# A two-helix minibinder against a YopX domain protein

The starting design is a 66-residue minibinder that lays two helices against a YopX protein domain-containing protein from the Parcubacteria group. None of the binders here has been made or assayed, so all structures and outcomes are predictions.

Target sequence: MKTIRTKSTKKGRDVSIVGEPINFRGIIYAPVNEQGVIFLFSKVHDDLGIKIEGIQQAYPDARGRRFNGRGWVEERIEFEYKASDFQTHGHDIEKCDIIVCWINDWQDCPIEVIELKNIIKEISK

Starting binder: NNNGGASPEQVERQLRIRRRLRREFLPRVQRLLRKAEAKVAAGKDSAKVQRFIRRYRRKIREVLAD

The binder's first helix supplies most of the interface. Its Arg13, Gln14 and Ile17 gather around target Asp47, its Leu21 rests on target Ile114, and its Phe25, Arg28, Arg31 and Leu32 follow the target segment from Asp108 to Glu112. The second helix offers basic side chains to target Glu75, Glu94 and Asp97.

Each variant is built on and compared with the baseline, the best design so far. Only an improvement replaces it.

## F25L, K48A and E62S

Binder Phe25 lies against target Ile111 and Glu112, while Lys48 and Glu62 only graze the target. Relative to the baseline, these mutations make a poorer predicted binder. Leu25 reaches only target Glu112, and Ala48 and Ser62 make no lasting contact. Leucine may cover this surface less well than a broad ring.

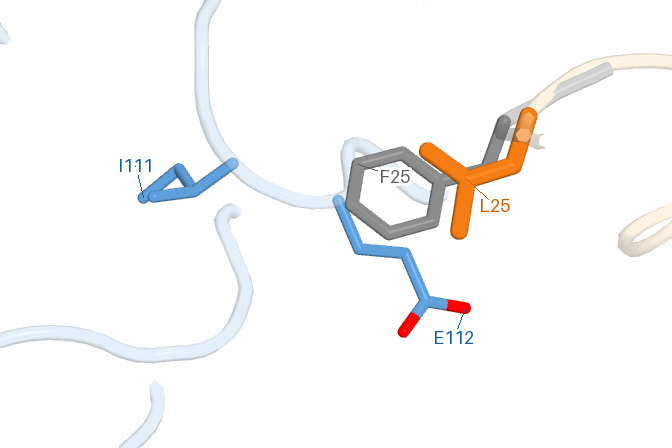
F25L beside target Ile111 and Glu112, with the old side chain gray, the new one orange and target residues blue. These views use one predicted model apiece and draw its polar contacts as dashes; the text goes by what most predictions agree on, which may be fewer bonds.

## I17G, R31F and Y56W

Binder Ile17 touches target Asp47, Arg31 pairs with target Asp108, and Tyr56 rests on target Pro110. The takeaway is that predicted binding deteriorates sharply. The variant cannot be placed reliably, so its contacts are unknown. A helix-weakening glycine, a lost charge and a bulkier ring could each contribute.

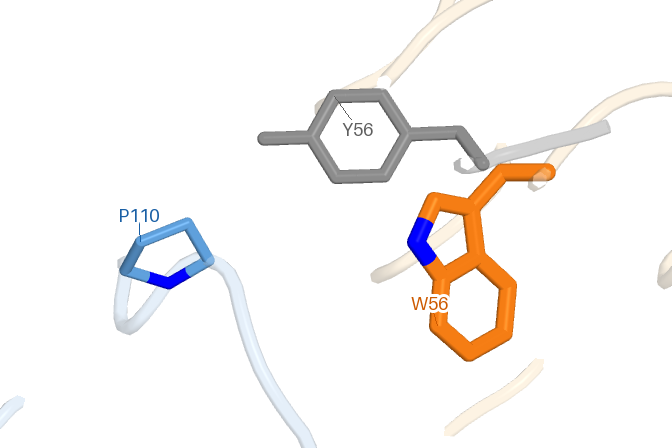
Y56W near target Pro110, with the variant laid onto the baseline's pose.

## R20K, K59E and D66E

Binder Arg20 and Lys59 form salt bridges with target Glu122 and Glu75, respectively, and Asp66 brushes target Asn68 and Gly69. After these mutations, the design is expected to bind about as before. Lys20 still touches target Glu122 and Glu66 grazes target Asn68, but both bridges disappear, suggesting that neither is essential here.

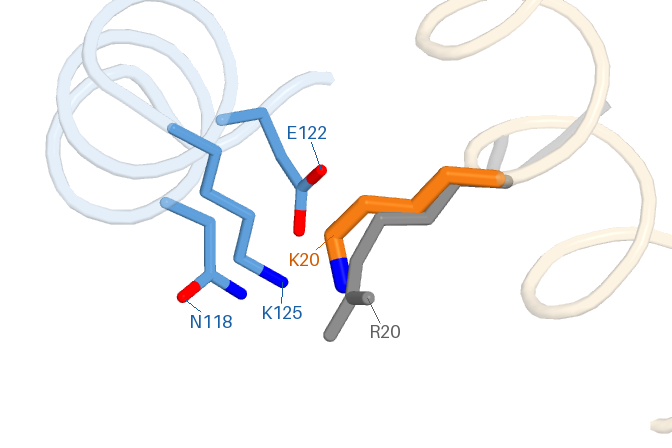
R20K with target Asn118, Glu122 and Lys125.

## A65H

Binder Ala65 makes only glancing contact with target Asn68. Against the baseline, A65H gives a roughly equivalent predicted binder. His65 leans on target Arg70 and hydrogen-bonds to it. A bond at the interface's edge may do little more than replace one with water.

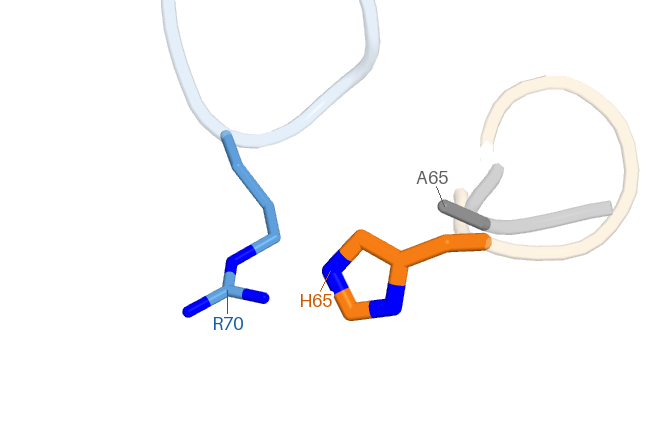
A65H beside target Arg70.

## F25Y and R31H

Binder Phe25 covers target Ile111 and Glu112, and Arg31 bridges to target Asp108. For this pair, modelled binding holds steady. Tyr25 keeps only the contact with target Glu112, and His31 scarcely reaches target Asp108. A six-membered ring may suffice at position 25, and the bridge appears dispensable.

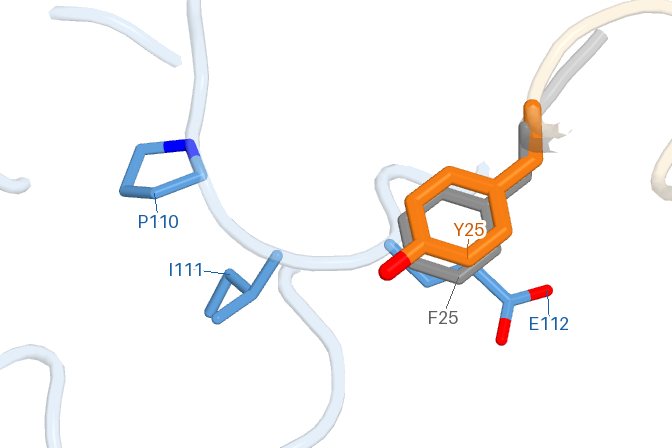
F25Y with target Pro110, Ile111 and Glu112.

## F25M, R31Y and F52N

The same two binder positions change, along with Phe52, which lies on target Ile93 and Glu94. Afterward, the design is predicted to bind more loosely. Met25 touches only target Glu112, Tyr31 has no steady partner, and Asn52 skims target Glu94. Binder Arg28 also loses its hydrogen bond to the target Cys109 backbone, so a loosened hold on that loop may be responsible.

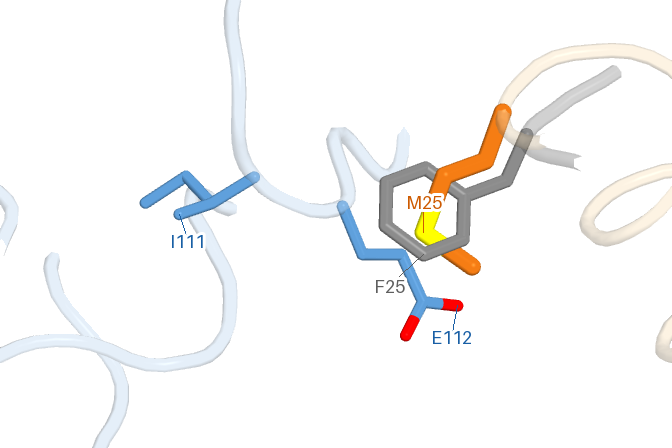
F25M beside target Ile111 and Glu112.

## F52N

Here binder Phe52, the ring against target Ile93 and Glu94, changes alone. F52N makes a better predicted binder and becomes part of the baseline.

Asn52 has no lasting target contact. Elsewhere, binder Arg18 meets target Asn68, and Arg20 meets target Asn118 while escaping the like charge of target Lys125, although the second helix loses some contacts. The binder may settle more favorably, but the contacts offer no clear explanation. The preceding variant's decline probably involves its other two mutations.

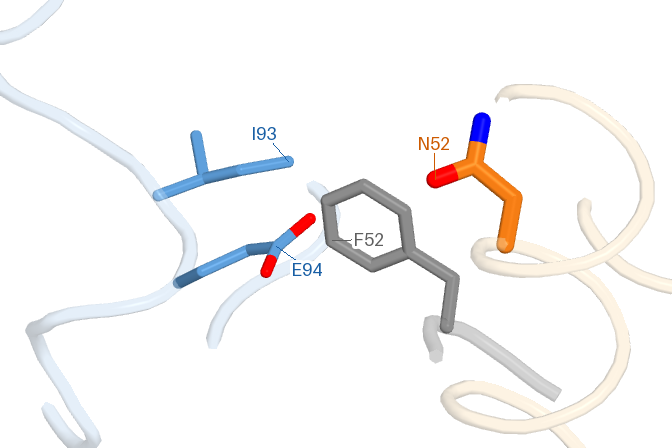
F52N with target Ile93 and Glu94.

## N3Y, Q14Y and F25I

Binder Asn3 has no steady partner, Gln14 hydrogen-bonds to the target Asp46 backbone, and Phe25 spans target Ile111 and Glu112. Computed binding deteriorates greatly. Tyr3 stays free, Tyr14 lies on target Leu48 and Gly49 without that bond, and Ile25 retains only target Glu112. Binder Ile17 also leaves target Asp47, so the first helix may be weakened at two separate points.

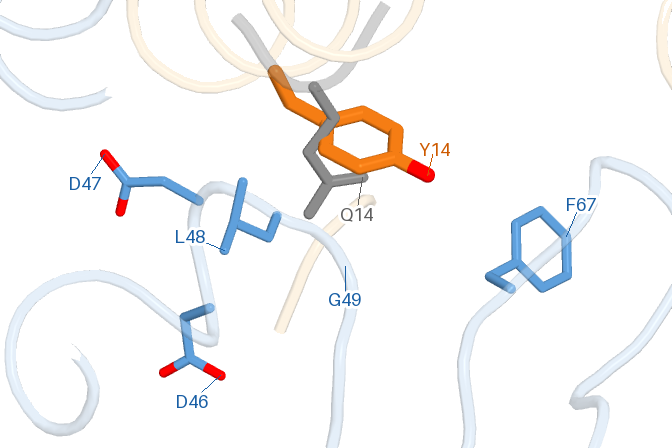
Q14Y among target Asp46, Asp47, Leu48, Gly49 and Phe67.

## K35E

In this baseline, binder Lys35 forms a salt bridge with target Asp108. After the charge reversal, the design is expected to bind much as before. Glu35 makes no stable contact. The bridge is probably worth little, as is common for ion pairs exposed to water.

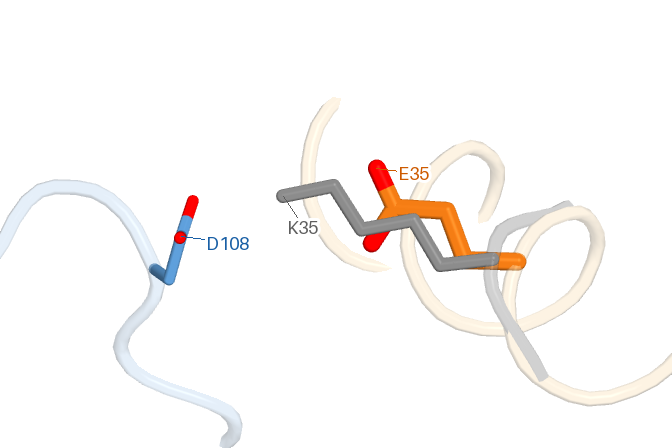
K35E near target Asp108.

## R55K

Binder Arg55 now pairs with target Glu94. Relative to the baseline, R55K makes a far poorer predicted binder. Lys55 keeps the salt bridge, while binder Arg18 loses touch with target Asn68. These contacts hardly explain so large a drop. Charge alone seems insufficient, and the flat end of arginine may offer a shape that lysine lacks.

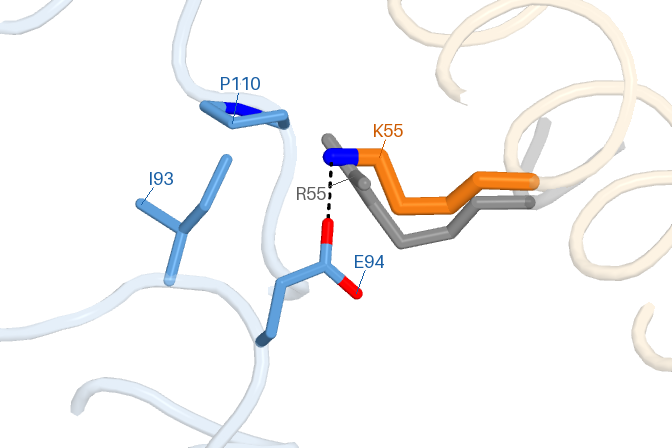
R55K with target Ile93, Glu94 and Pro110.

## L21M, F25H and D66E

Binder Leu21 sits on target Ile114, Phe25 covers target Ile111 and Glu112, and Asp66 grazes target Asn68. The result is a steep fall in predicted binding. Met21 adds target Ile119 and Glu66 settles against target Asn68, but His25 holds only target Glu112. Binder Arg28 loses its bonds to the backbone of target Cys109 and Ile111, perhaps because the smaller, more polar ring nearby supports it poorly.

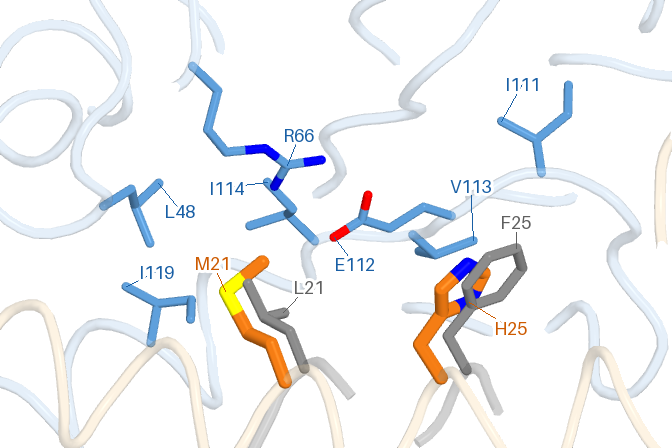
L21M and F25H with target residues including Ile111, Glu112, Ile114 and Ile119.

## N1D, I17M and L21E

Binder Asn1 brushes target Asp46, Ile17 touches target Asp47, and Leu21 covers target Ile114. After these mutations, the design is predicted to bind far more loosely. Asp1 is free, and Met17 shifts to target Leu48, Ile119 and Glu122. Glu21 gains a bridge to target Arg66 but sits against target Ile114 and near target Glu112. Placing a carboxylate on a hydrophobic patch beside another acid plausibly costs more than the bridge returns.

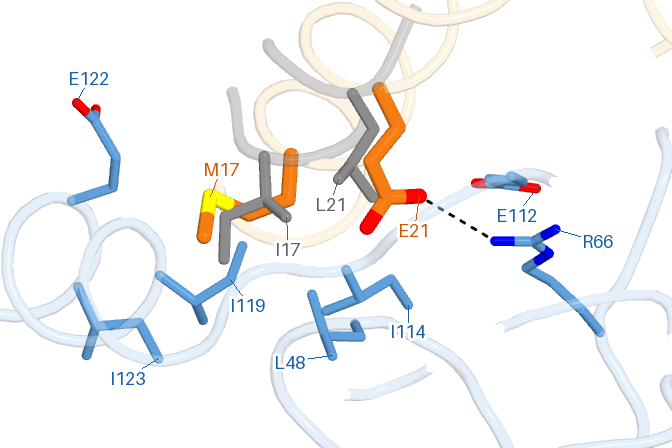
I17M and L21E with target residues including Leu48, Arg66, Glu112, Ile114 and Ile119.

## N1K and K35H

Binder Asn1 lightly touches target Asp46, and Lys35 pairs with target Asp108. These mutations give a poorer predicted binder than the baseline. Neither new residue finds a steady partner, and binder Arg18 trades its contacts with target Phe67 and Asn68 for the like-charged target Arg66. Since K35E gives up the same salt bridge without penalty, that loss alone is an unlikely cause.

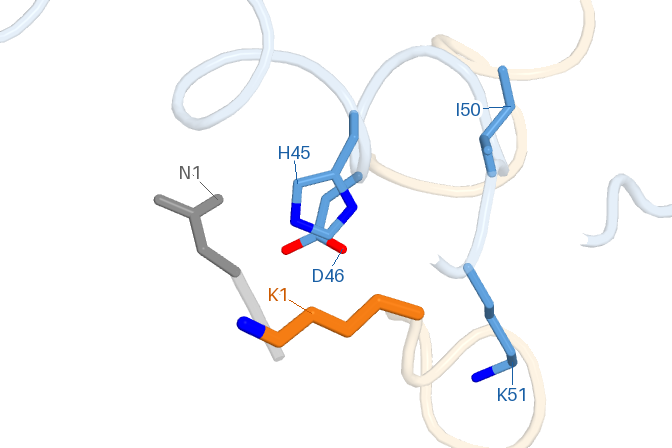
N1K near target His45, Asp46, Ile50 and Lys51, with the old binder laid onto the new pose.

## R55Y and Y56H

Binder Arg55 bridges to target Glu94, while Tyr56 just reaches target Pro110. Predicted binding improves, and both mutations are carried forward.

Tyr55 lies across target Ile93, Glu94 and Pro110, and binder Phe25 now meets that proline too. His56 remains marginal. A flat ring probably suits this partly nonpolar patch better than a charge does, though neither mutation is tried alone.

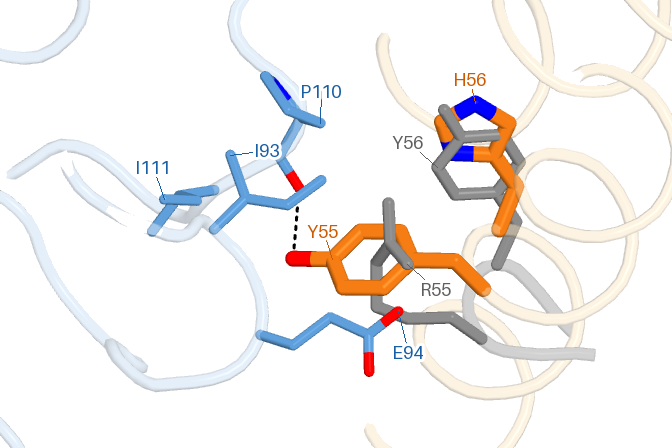
R55Y and Y56H with target Ile93, Glu94, Pro110 and Ile111.

## G4P, R18H and F25Y

Binder Gly4 skims target Lys51 and Trp72, Arg18 lies against target Arg66 and Asn68, and Phe25 spans target Pro110 to Glu112. After these mutations, the design is expected to bind tighter, and all three enter the baseline.

His18 keeps the same neighbors without pressing a full positive charge against target Arg66. Tyr25 preserves the ring contacts and adds a hydrogen bond to the target Pro110 backbone. Pro4 has no steady partner but may stiffen its loop, as binder Asn2 now bonds to the target Arg70 backbone. Binder Leu15 also gains target Phe67 and Gly69. Any of these changes could help, and F25Y earlier appears in a variant with no net gain.

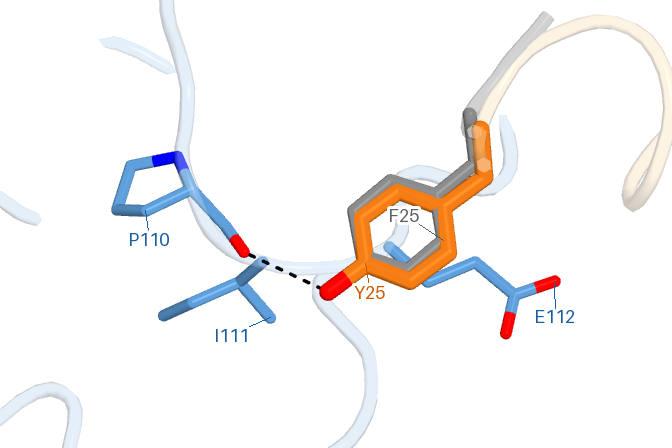
F25Y against target Pro110, Ile111 and Glu112.

## R28F, K35N and K59D

Binder Arg28 bonds to the backbone of target Cys109 and Ile111, while Lys35 and Lys59 pair with target Asp108 and Asp97, respectively. Modelled binding deteriorates severely, and the baseline stands. No trustworthy bound arrangement emerges. Phenylalanine cannot replace arginine's hydrogen bonds, and removing three positive charges probably weakens attraction to this acidic surface.

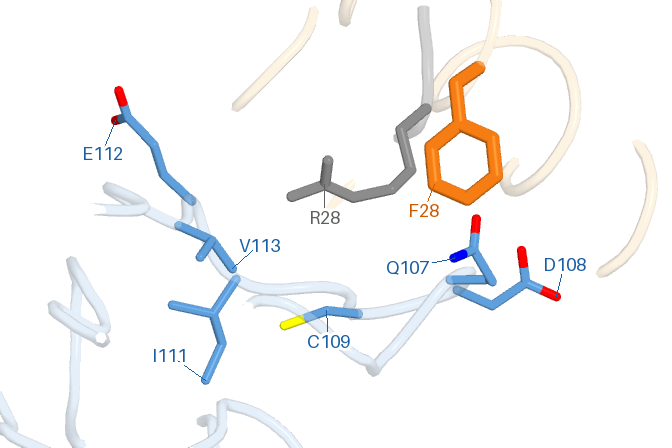
R28F near target Asp108, Cys109 and Ile111, with the variant laid onto the baseline's pose.

## The final design

The best design carries G4P, R18H, F25Y, F52N, R55Y and Y56H. It is predicted to bind far better than the start, with a confidently modelled interface.

Final binder: NNNPGASPEQVERQLRIHRRLRREYLPRVQRLLRKAEAKVAAGKDSAKVQRNIRYHRRKIREVLAD

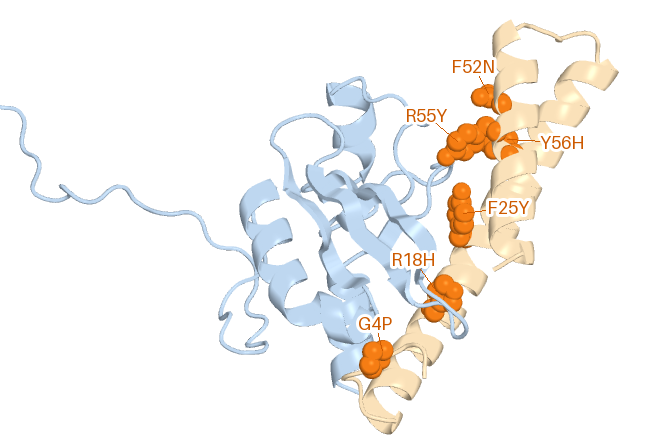
The final complex, with the target pale blue, the binder pale orange and side chains that differ from the start as orange spheres.

## What this target wants

The predictions favor a first helix with a nonpolar center flanked by polar anchors. Binder Ile17 and Leu21 form that center, with leucine on target Ile114. On one side, Arg13 and Gln14 engage target Asp47 and the target Asp46 backbone. On the other, Arg28 bonds to the backbone of target Cys109 and Ile111.

Around target Pro110, the models favor broad rings: phenylalanine or tyrosine at binder position 25 and tyrosine at 55. They prefer asparagine to phenylalanine at 52, and a largely neutral residue at 18 appears to suit target Arg66. Basic residues facing target Asp97, Asp108 and Glu122 complement the surface, although several salt bridges seem individually expendable.

The predictions argue most directly against lysine at binder position 55. With less certainty, because the mutations come in groups, they also disfavor aliphatic residues or histidine at 25, an acid at 21, glycine at 17, and the loss of side-chain hydrogen bonding from Gln14 or Arg28.